A glutamine on the last helix of the target, an acyl carrier protein from Bacteroidales, lies against a cluster of aromatic side chains from the starting nanobody. All structures and binding outcomes here are computed estimates, and none has been tested experimentally.

Target sequence: MEFDEIKAIAFMRANSGIDTTAYDDDQLLNIIDIIWDFYEENGLLDIDADEEMDDEEDILDDLVAYATRMLKKDKQAKVDSLHIKPLIEAEIAYEQTLEPS

Starting nanobody: EVQLVESGGGLVQAGGSLRLSCVASGIGANLDFMAWYRQPPGNERDWVATIIEVGAVYADSVKGRFTVSRDNAKNTLYLQMNSLEPEDTATYYCWDVLRRIWGQGTLVTVSS

Predicted structure:
């Protein structure tokens, strides 16, 4: 299955455990874009290398820190800092639905 | 290193129930971000459910029938499976999402 941004947004709204009615689709799409920018900058899109990511680094903590920095730089983003991690976790959970391996 | 061991699989008749366990052990083991997958005979692994900090997310095929829970005191993740169907026959695996560690799997066979 391939990544679908519309389905990802719907999944984040249904499954993040927070009230997302304060956030429009563009705000959630921005978070998705930040996640994929993080993957690209850290070499996490390489099919040859991503099958075994046994490095003990906490990728989620690094991603949350990155997203927090990016969202603070964009004063129009208006995402509560307490919501960043649940929204990211929900987006990553959507990814788990696509290619289980 | 962290290890995951599933148990509780077996043979059950359609309409029955079964509870799977996944025990996490080793230094740094925790249940913060975990998933269940299943691999039907001769097929690829399919996602079943993911538990995250604020709740759990389920595949459409198991919603309303399966429930994920955890007992942090025992470092154990559970999968309660109700109203089992022959299509649920698979080897079930727990998956540590952050550490990318699989368990060894436990076989569930649902007879018609």
């Amino acid at each position: 299955m391939e990544f679908d941004e519309i389905k990802a947004i719907a999944f984040m709204r249904a499954n993040s455990g927070i009230d997302t009615t304060a956030y429009d689709d563009d705000q959630l799409l921005n978070i998705i874009d930040i996640i994929w920018d993080f993957y690209e900058e850290n070499g996490l899109l390489d099919i040859d290398a991503d099958e075994e990511m046994d490095d003990e680094e906490d990728i989620l903590d690094d991603l949350v820190a990155y997203a927090t920095r990016m969202l603070k730089k964009d004063k129009q983003a208006k995402v509560d800092s307490l919501h960043i991690k649940p929204l990211i976790e929900a987006e990553i959970a959507y990814e788990q639905t696509l290619e289980p391996s | 290193e962290v290890q995951l061991v599933e148990s509780g699989g077996g043979l059950v008749q359609a309409g029955g129930s079964l509870r799977l366990s996944c025990v996490a052990s080793g230094i740094g083991a925790n249940l913060d971000f975990m998933a269940w997958y299943r691999q039907p005979p001769g097929n690829e692994r399919d996602w079943v459910a993911t538990i995250i900090e604020v709740g759990a997310v389920y595949a459409d095929s198991v919603k309303g029938r399966f429930t994920v829970s955890r007992d942090n005191a025992k470092n154990t993740l559970y999968l309660q499976m109700n109203s089992l169907e022959p299509e649920d026959t698979a080897t079930y695996y727990c998956w540590d999402v952050l550490r990318r560690i699989w368990g060894q799997g436990t076989l569930v066979t649902v007879s018609s």

Numbering runs sequentially along each chain, without an antibody scheme, making that glutamine Q96. Each trial places substitutions in the template, the best binder so far.

Q: Is the binder predicted to attach better after T50Q/V97D?

A: No, less well. In the template, T50 in CDR2 rests on target A93, and V97 in CDR3 on target Q96. The variant cannot be placed reliably. A longer side chain or a new charge may fit poorly against this helix, but the effects cannot be separated.

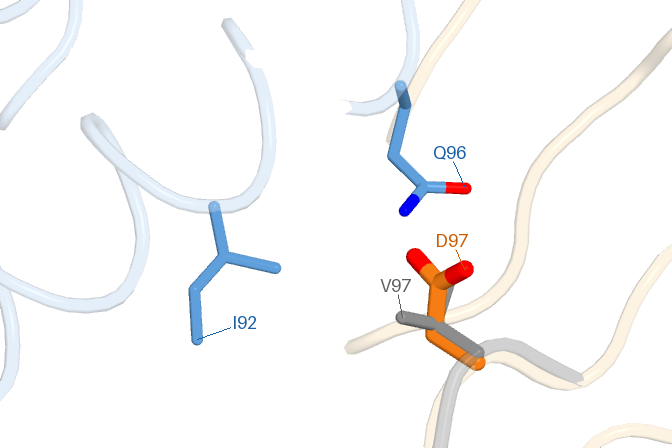
V97D is overlaid on the template's pose, with the old side chain gray, the new one orange, and target I92 and Q96 blue. Only one of the repeated predictions is pictured each time, with dashes for its possible hydrogen bonds; the text follows the consensus of the predictions, so the two can differ.

Q: Does V57L/R100F retain, exceed or fall short of the template's predicted binding?

A: It falls short. V57 in CDR2 lies against target F11 and N15, while R100 in CDR3 grazes target D50. The variant has no dependable pose, so its contacts cannot explain the loss.

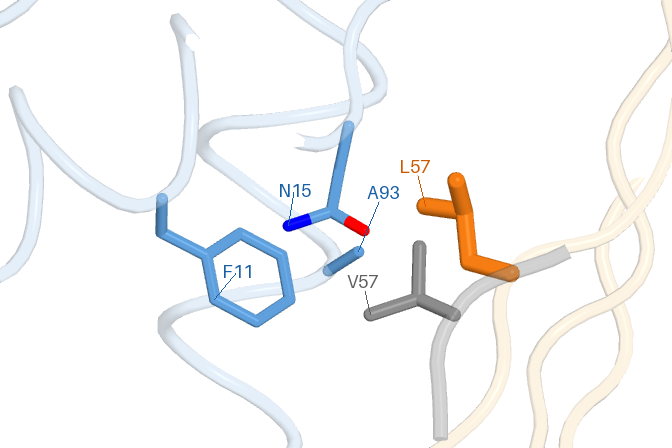
V57L is shown beside target F11, N15 and A93.

Q: Is V54R/L98G expected to make a worse binder?

A: No, a far better one, which becomes the template. In CDR2, R54 keeps valine's contact with target G17 and also reaches I18 and P86. In CDR3, G98 trades leucine's packing against target L60 for a backbone-to-backbone hydrogen bond with I59, perhaps because the chains can approach more closely. Binder T50 now hydrogen bonds to target Q96, as framework Y37 switches to target E99. Either substitution could account for the gain.

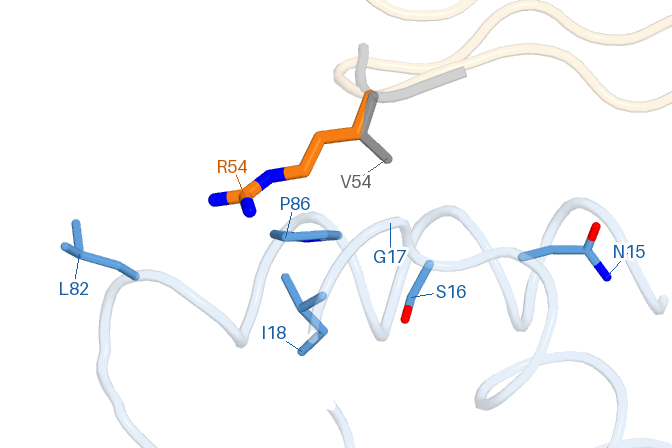
V54R is shown with target G17, I18 and P86.

Q: Does V97G/G98A improve attachment in the model?

A: No, it weakens it greatly. In CDR3, A98 keeps the backbone bond to target I59 and adds one to L60, but G97 loses valine's light touch on target I59, I92 and Q96. That valine may fill space or steady the loop in a way flexible glycine cannot.

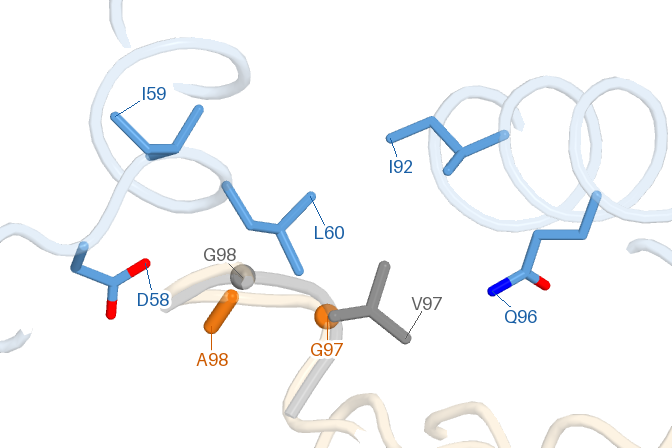
V97G/G98A appears with target I59, L60, I92 and Q96.

Q: Does computed binding hold, rise or fall with F33L/V97L?

A: It falls. F33 in CDR1 covers target L60, E89 and I92, whereas leucine reaches only I92. Binder L97 settles against target Q96, but binder T50 loses its hold there. Thinner packing may outweigh the gains, which include a salt bridge from binder D32 to target K85.

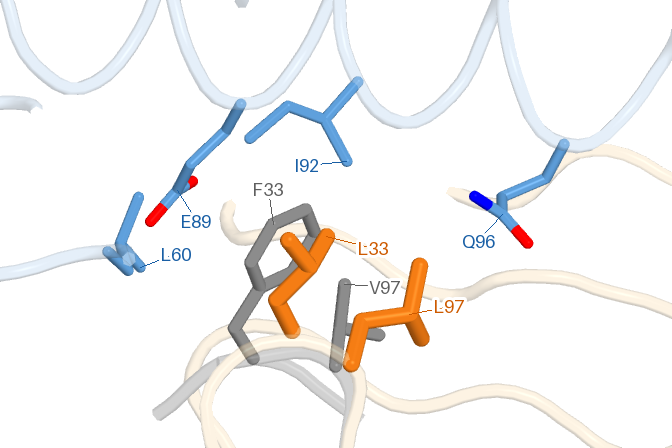
F33L/V97L is drawn with target L60, E89, I92 and Q96.

Q: Is predicted binding worse after D32W/E53N?

A: Yes, far worse. D32 in CDR1 skims target K85 and E89, and E53 in CDR2 bonds through its backbone to target E89 despite their like charges. Removing acids might seem helpful against an acidic target, yet no reliable pose emerges. Tryptophan's bulk is one possible cause.

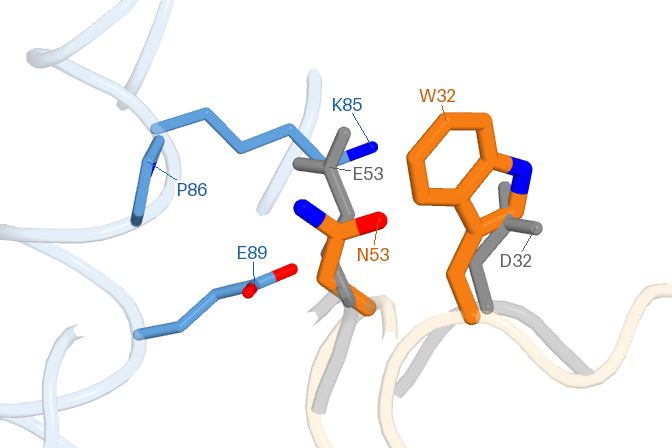
D32W/E53N is overlaid on the template's pose near target K85, P86 and E89.

Q: Is the binder expected to attach better with F33R/T50Y?

A: No, far less well. The substitutions remove the ring lying on target L60, E89 and I92, and the small threonine bonded to target Q96. The variant's placement is uncertain, but arginine may suit the partly nonpolar patch poorly, and tyrosine may crowd the helix.

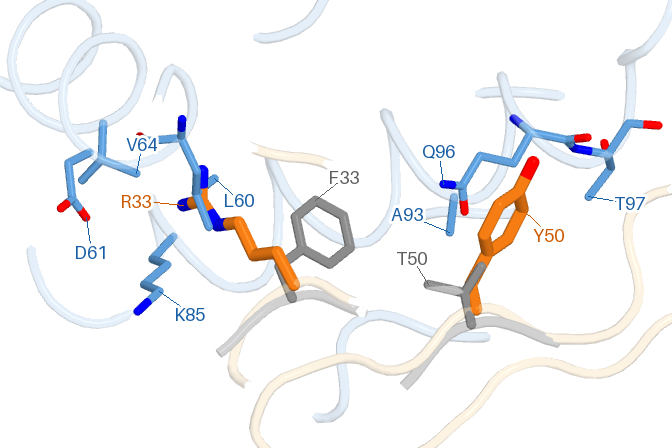
F33R/T50Y is overlaid on the template's pose near target L60, A93 and Q96.

Q: Does G98E/R99H match, exceed or trail the template's modelled binding?

A: It trails by a wide margin. Binder E98 touches target D58 and L60, but loses the backbone bond to I59 and brings negative charge near D58 and D61. Binder H99 gives up arginine's contacts with target D58 and the E56 backbone. Both changes plausibly make CDR3 a poorer match for this acidic stretch.

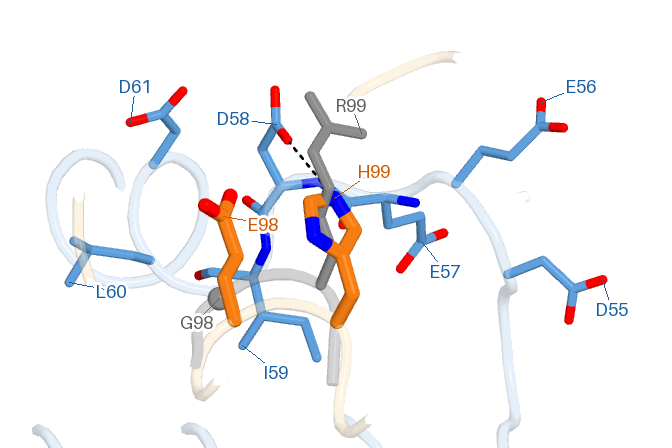
G98E/R99H is shown along target E56, D58, I59, L60 and D61.

Q: Does V57S/R99F give a worse binder in the prediction?

A: Yes, a much worse one. Serine offers less nonpolar surface to target F11 and N15, and phenylalanine cannot supply arginine's hydrogen bond to the target's E56 backbone. These explanations are tentative, since the variant finds no convincing pose.

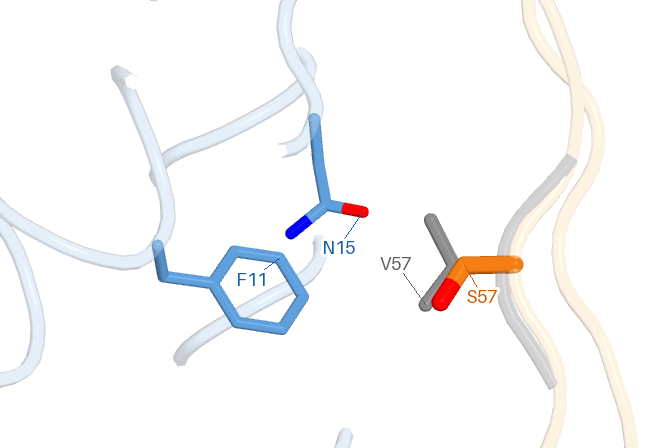
V57S is overlaid on the template's pose beside target F11 and N15.

Q: Is attachment predicted to improve with W95Y/V97G?

A: No, it declines. Both CDR3 positions touch target Q96 only lightly, before and after. Elsewhere, packing is lost between binder F33 and target E89, and between binder T50 and target Q96. The replaced residues may therefore support their neighbours.

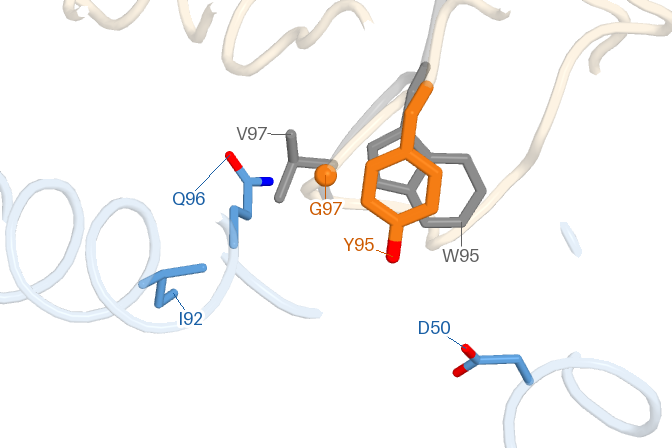
W95Y/V97G appears with target D50, I92 and Q96.

Q: Does F33I/R54A retain, exceed or fall short of the template's expected binding?

A: It exceeds it and becomes the template. Binder I33 keeps the ring's contacts with target L60, E89 and I92, while A54 rests on target S16 in place of arginine's broader patch. Binder D32 now meets target L60, though near the like-charged D58, and the backbone of binder V2 bonds to target E56. Arginine's reach seems dispensable.

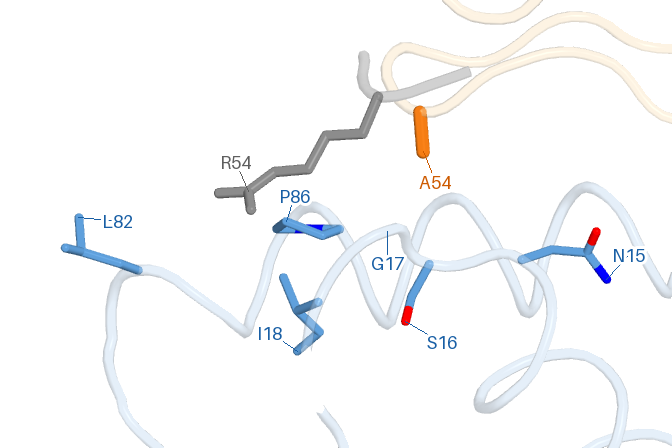
R54A is shown with target S16, G17, I18 and P86.

Q: Is the modelled binder worse after I33L/I52M?

A: No, about the same, and the template stays. Binder L33 keeps isoleucine's partners, and M52 in CDR2 adds target A93 to the existing contacts with E89 and A90. Binder T50 regains its bond to target Q96, while binder V2 and D32 lose their recent contacts, so the changes may cancel.

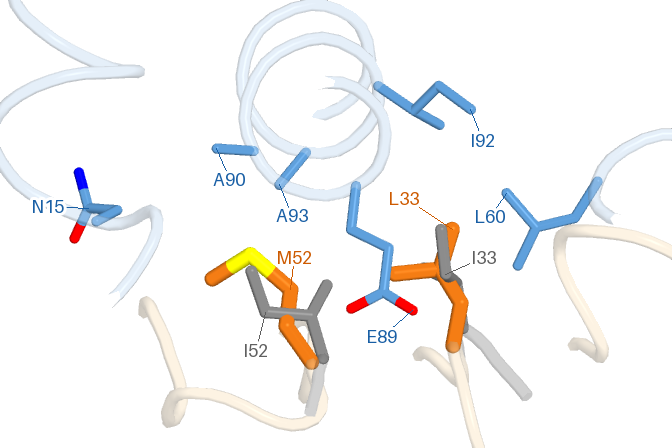
I33L/I52M is drawn with target L60, E89, A90, I92 and A93.

Q: Does D32N/G98T make the binder attach better in the model?

A: Yes, and both substitutions carry forward. Neutral N32 in CDR1 replaces a like-charge encounter with target D58 by a hydrogen bond. Binder T98 preserves the backbone bond to target I59, hydrogen bonds to D58, and nestles against I59 and L60. Threonine's hydroxyl and methyl seem suited to an acid beside nonpolar residues, although neither substitution is tested alone.

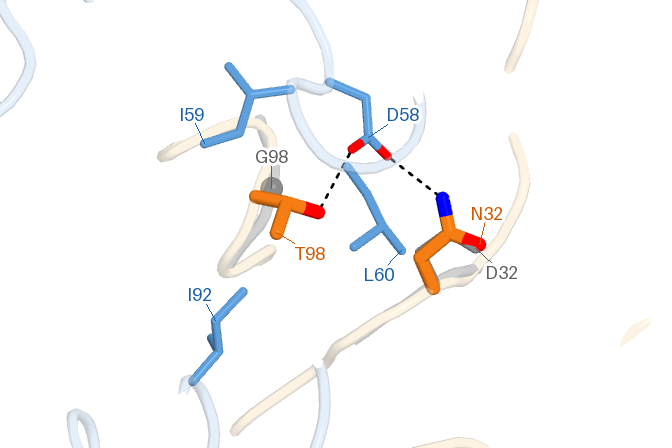
D32N/G98T is shown with target D58, I59 and L60.

Q: On this new template, does I33L/I52M keep, raise or lower predicted binding?

A: It lowers it. Binder M52 again adds target A93, but L33 now loses target E89 and holds only I92. That lost packing may explain why a previously neutral pair is costly in this setting.

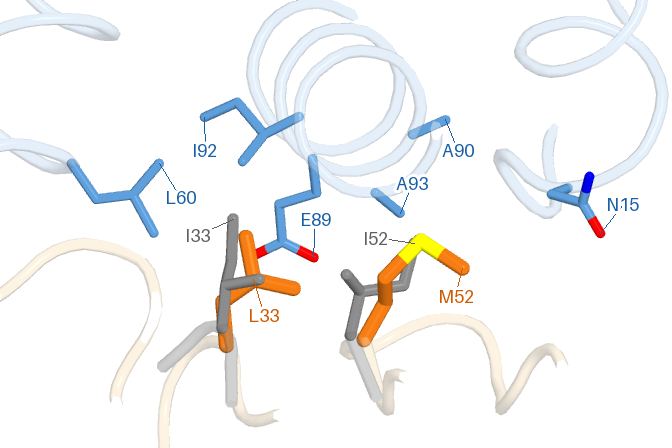
I33L/I52M appears beside target E89, A90, I92 and A93.

Q: Is A54P/T98S expected to bind worse than the template?

A: Yes, far worse. Binder S98 keeps the backbone bond and the contact with target L60, but loses the hydrogen bond to D58 and the packing against I59. Binder P54 leaves target S16, and neighbouring E53 loses its backbone bond to target E89. Proline may distort CDR2, while the missing methyl may loosen CDR3.

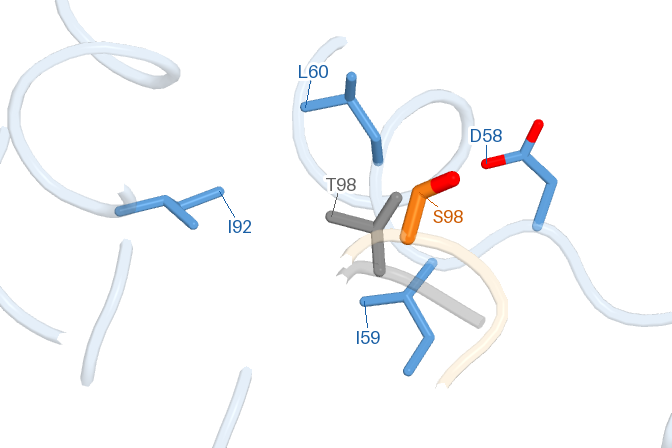
T98S is drawn with target D58, I59 and L60.

Q: Is computed attachment better after I33V/I101L?

A: No, about as before, so the template is unchanged. The shorter V33 keeps target E89 but no longer reaches I92, and position 101 in CDR3 makes no lasting contact either way. Binder R99 also loses a salt bridge to target D58. The contacts do not explain why these losses cost so little.

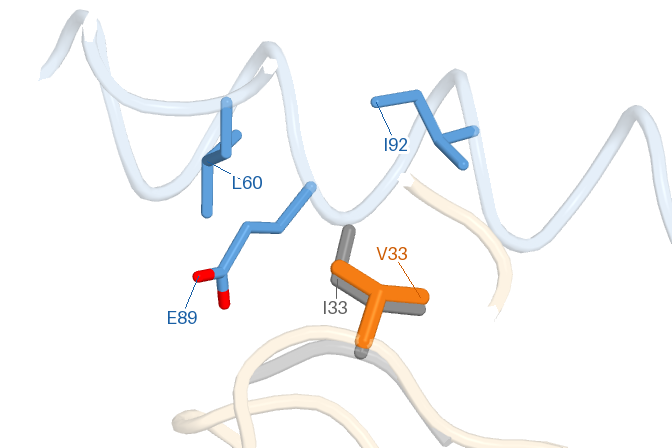
I33V is shown with target L60, E89 and I92.

The best design overall carries D32N/F33I/V54A/L98T and is predicted to bind far better than the start, with a confidently modelled interface.

Final nanobody: EVQLVESGGGLVQAGGSLRLSCVASGIGANLNIMAWYRQPPGNERDWVATIIEAGAVYADSVKGRFTVSRDNAKNTLYLQMNSLEPEDTATYYCWDVTRRIWGQGTLVTVSS

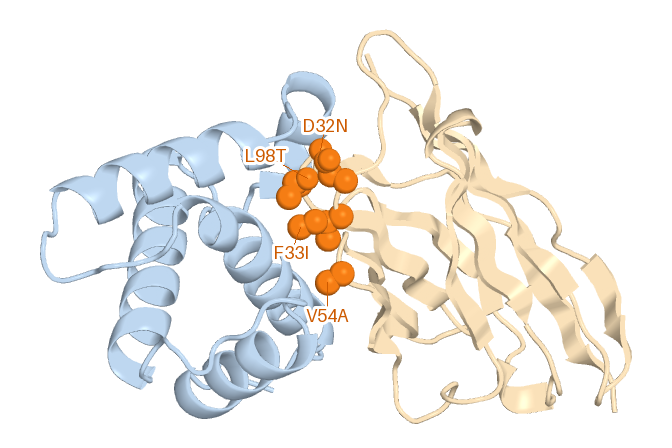
The whole complex shows the target in pale blue and the binder in pale orange, with side chains that differ from the start as orange spheres.

The predictions favor a binder that covers the target's last helix while gripping its D58 to L60 stretch. Around target Q96, binder Y37 and W95 supply hydrogen bonds, and W47 and V97 supply packing. Nearby, the preferred binder residues are a branched nonpolar side chain at 33, a small threonine at 50, isoleucine at 52, alanine at 54, and valine at 57 against target F11 and N15. Facing target D58, the models favor neutral N32, positive R99, and T98, which combines a hydrogen bond and snug packing with a backbone link to target I59.

The predictions disfavor acids at binder positions 97 and 98, replacing V97, V57 or R99, larger side chains at 50, tryptophan at 32, arginine at 33 and proline at 54. Because every substitution comes paired with another, each of these preferences remains an inference.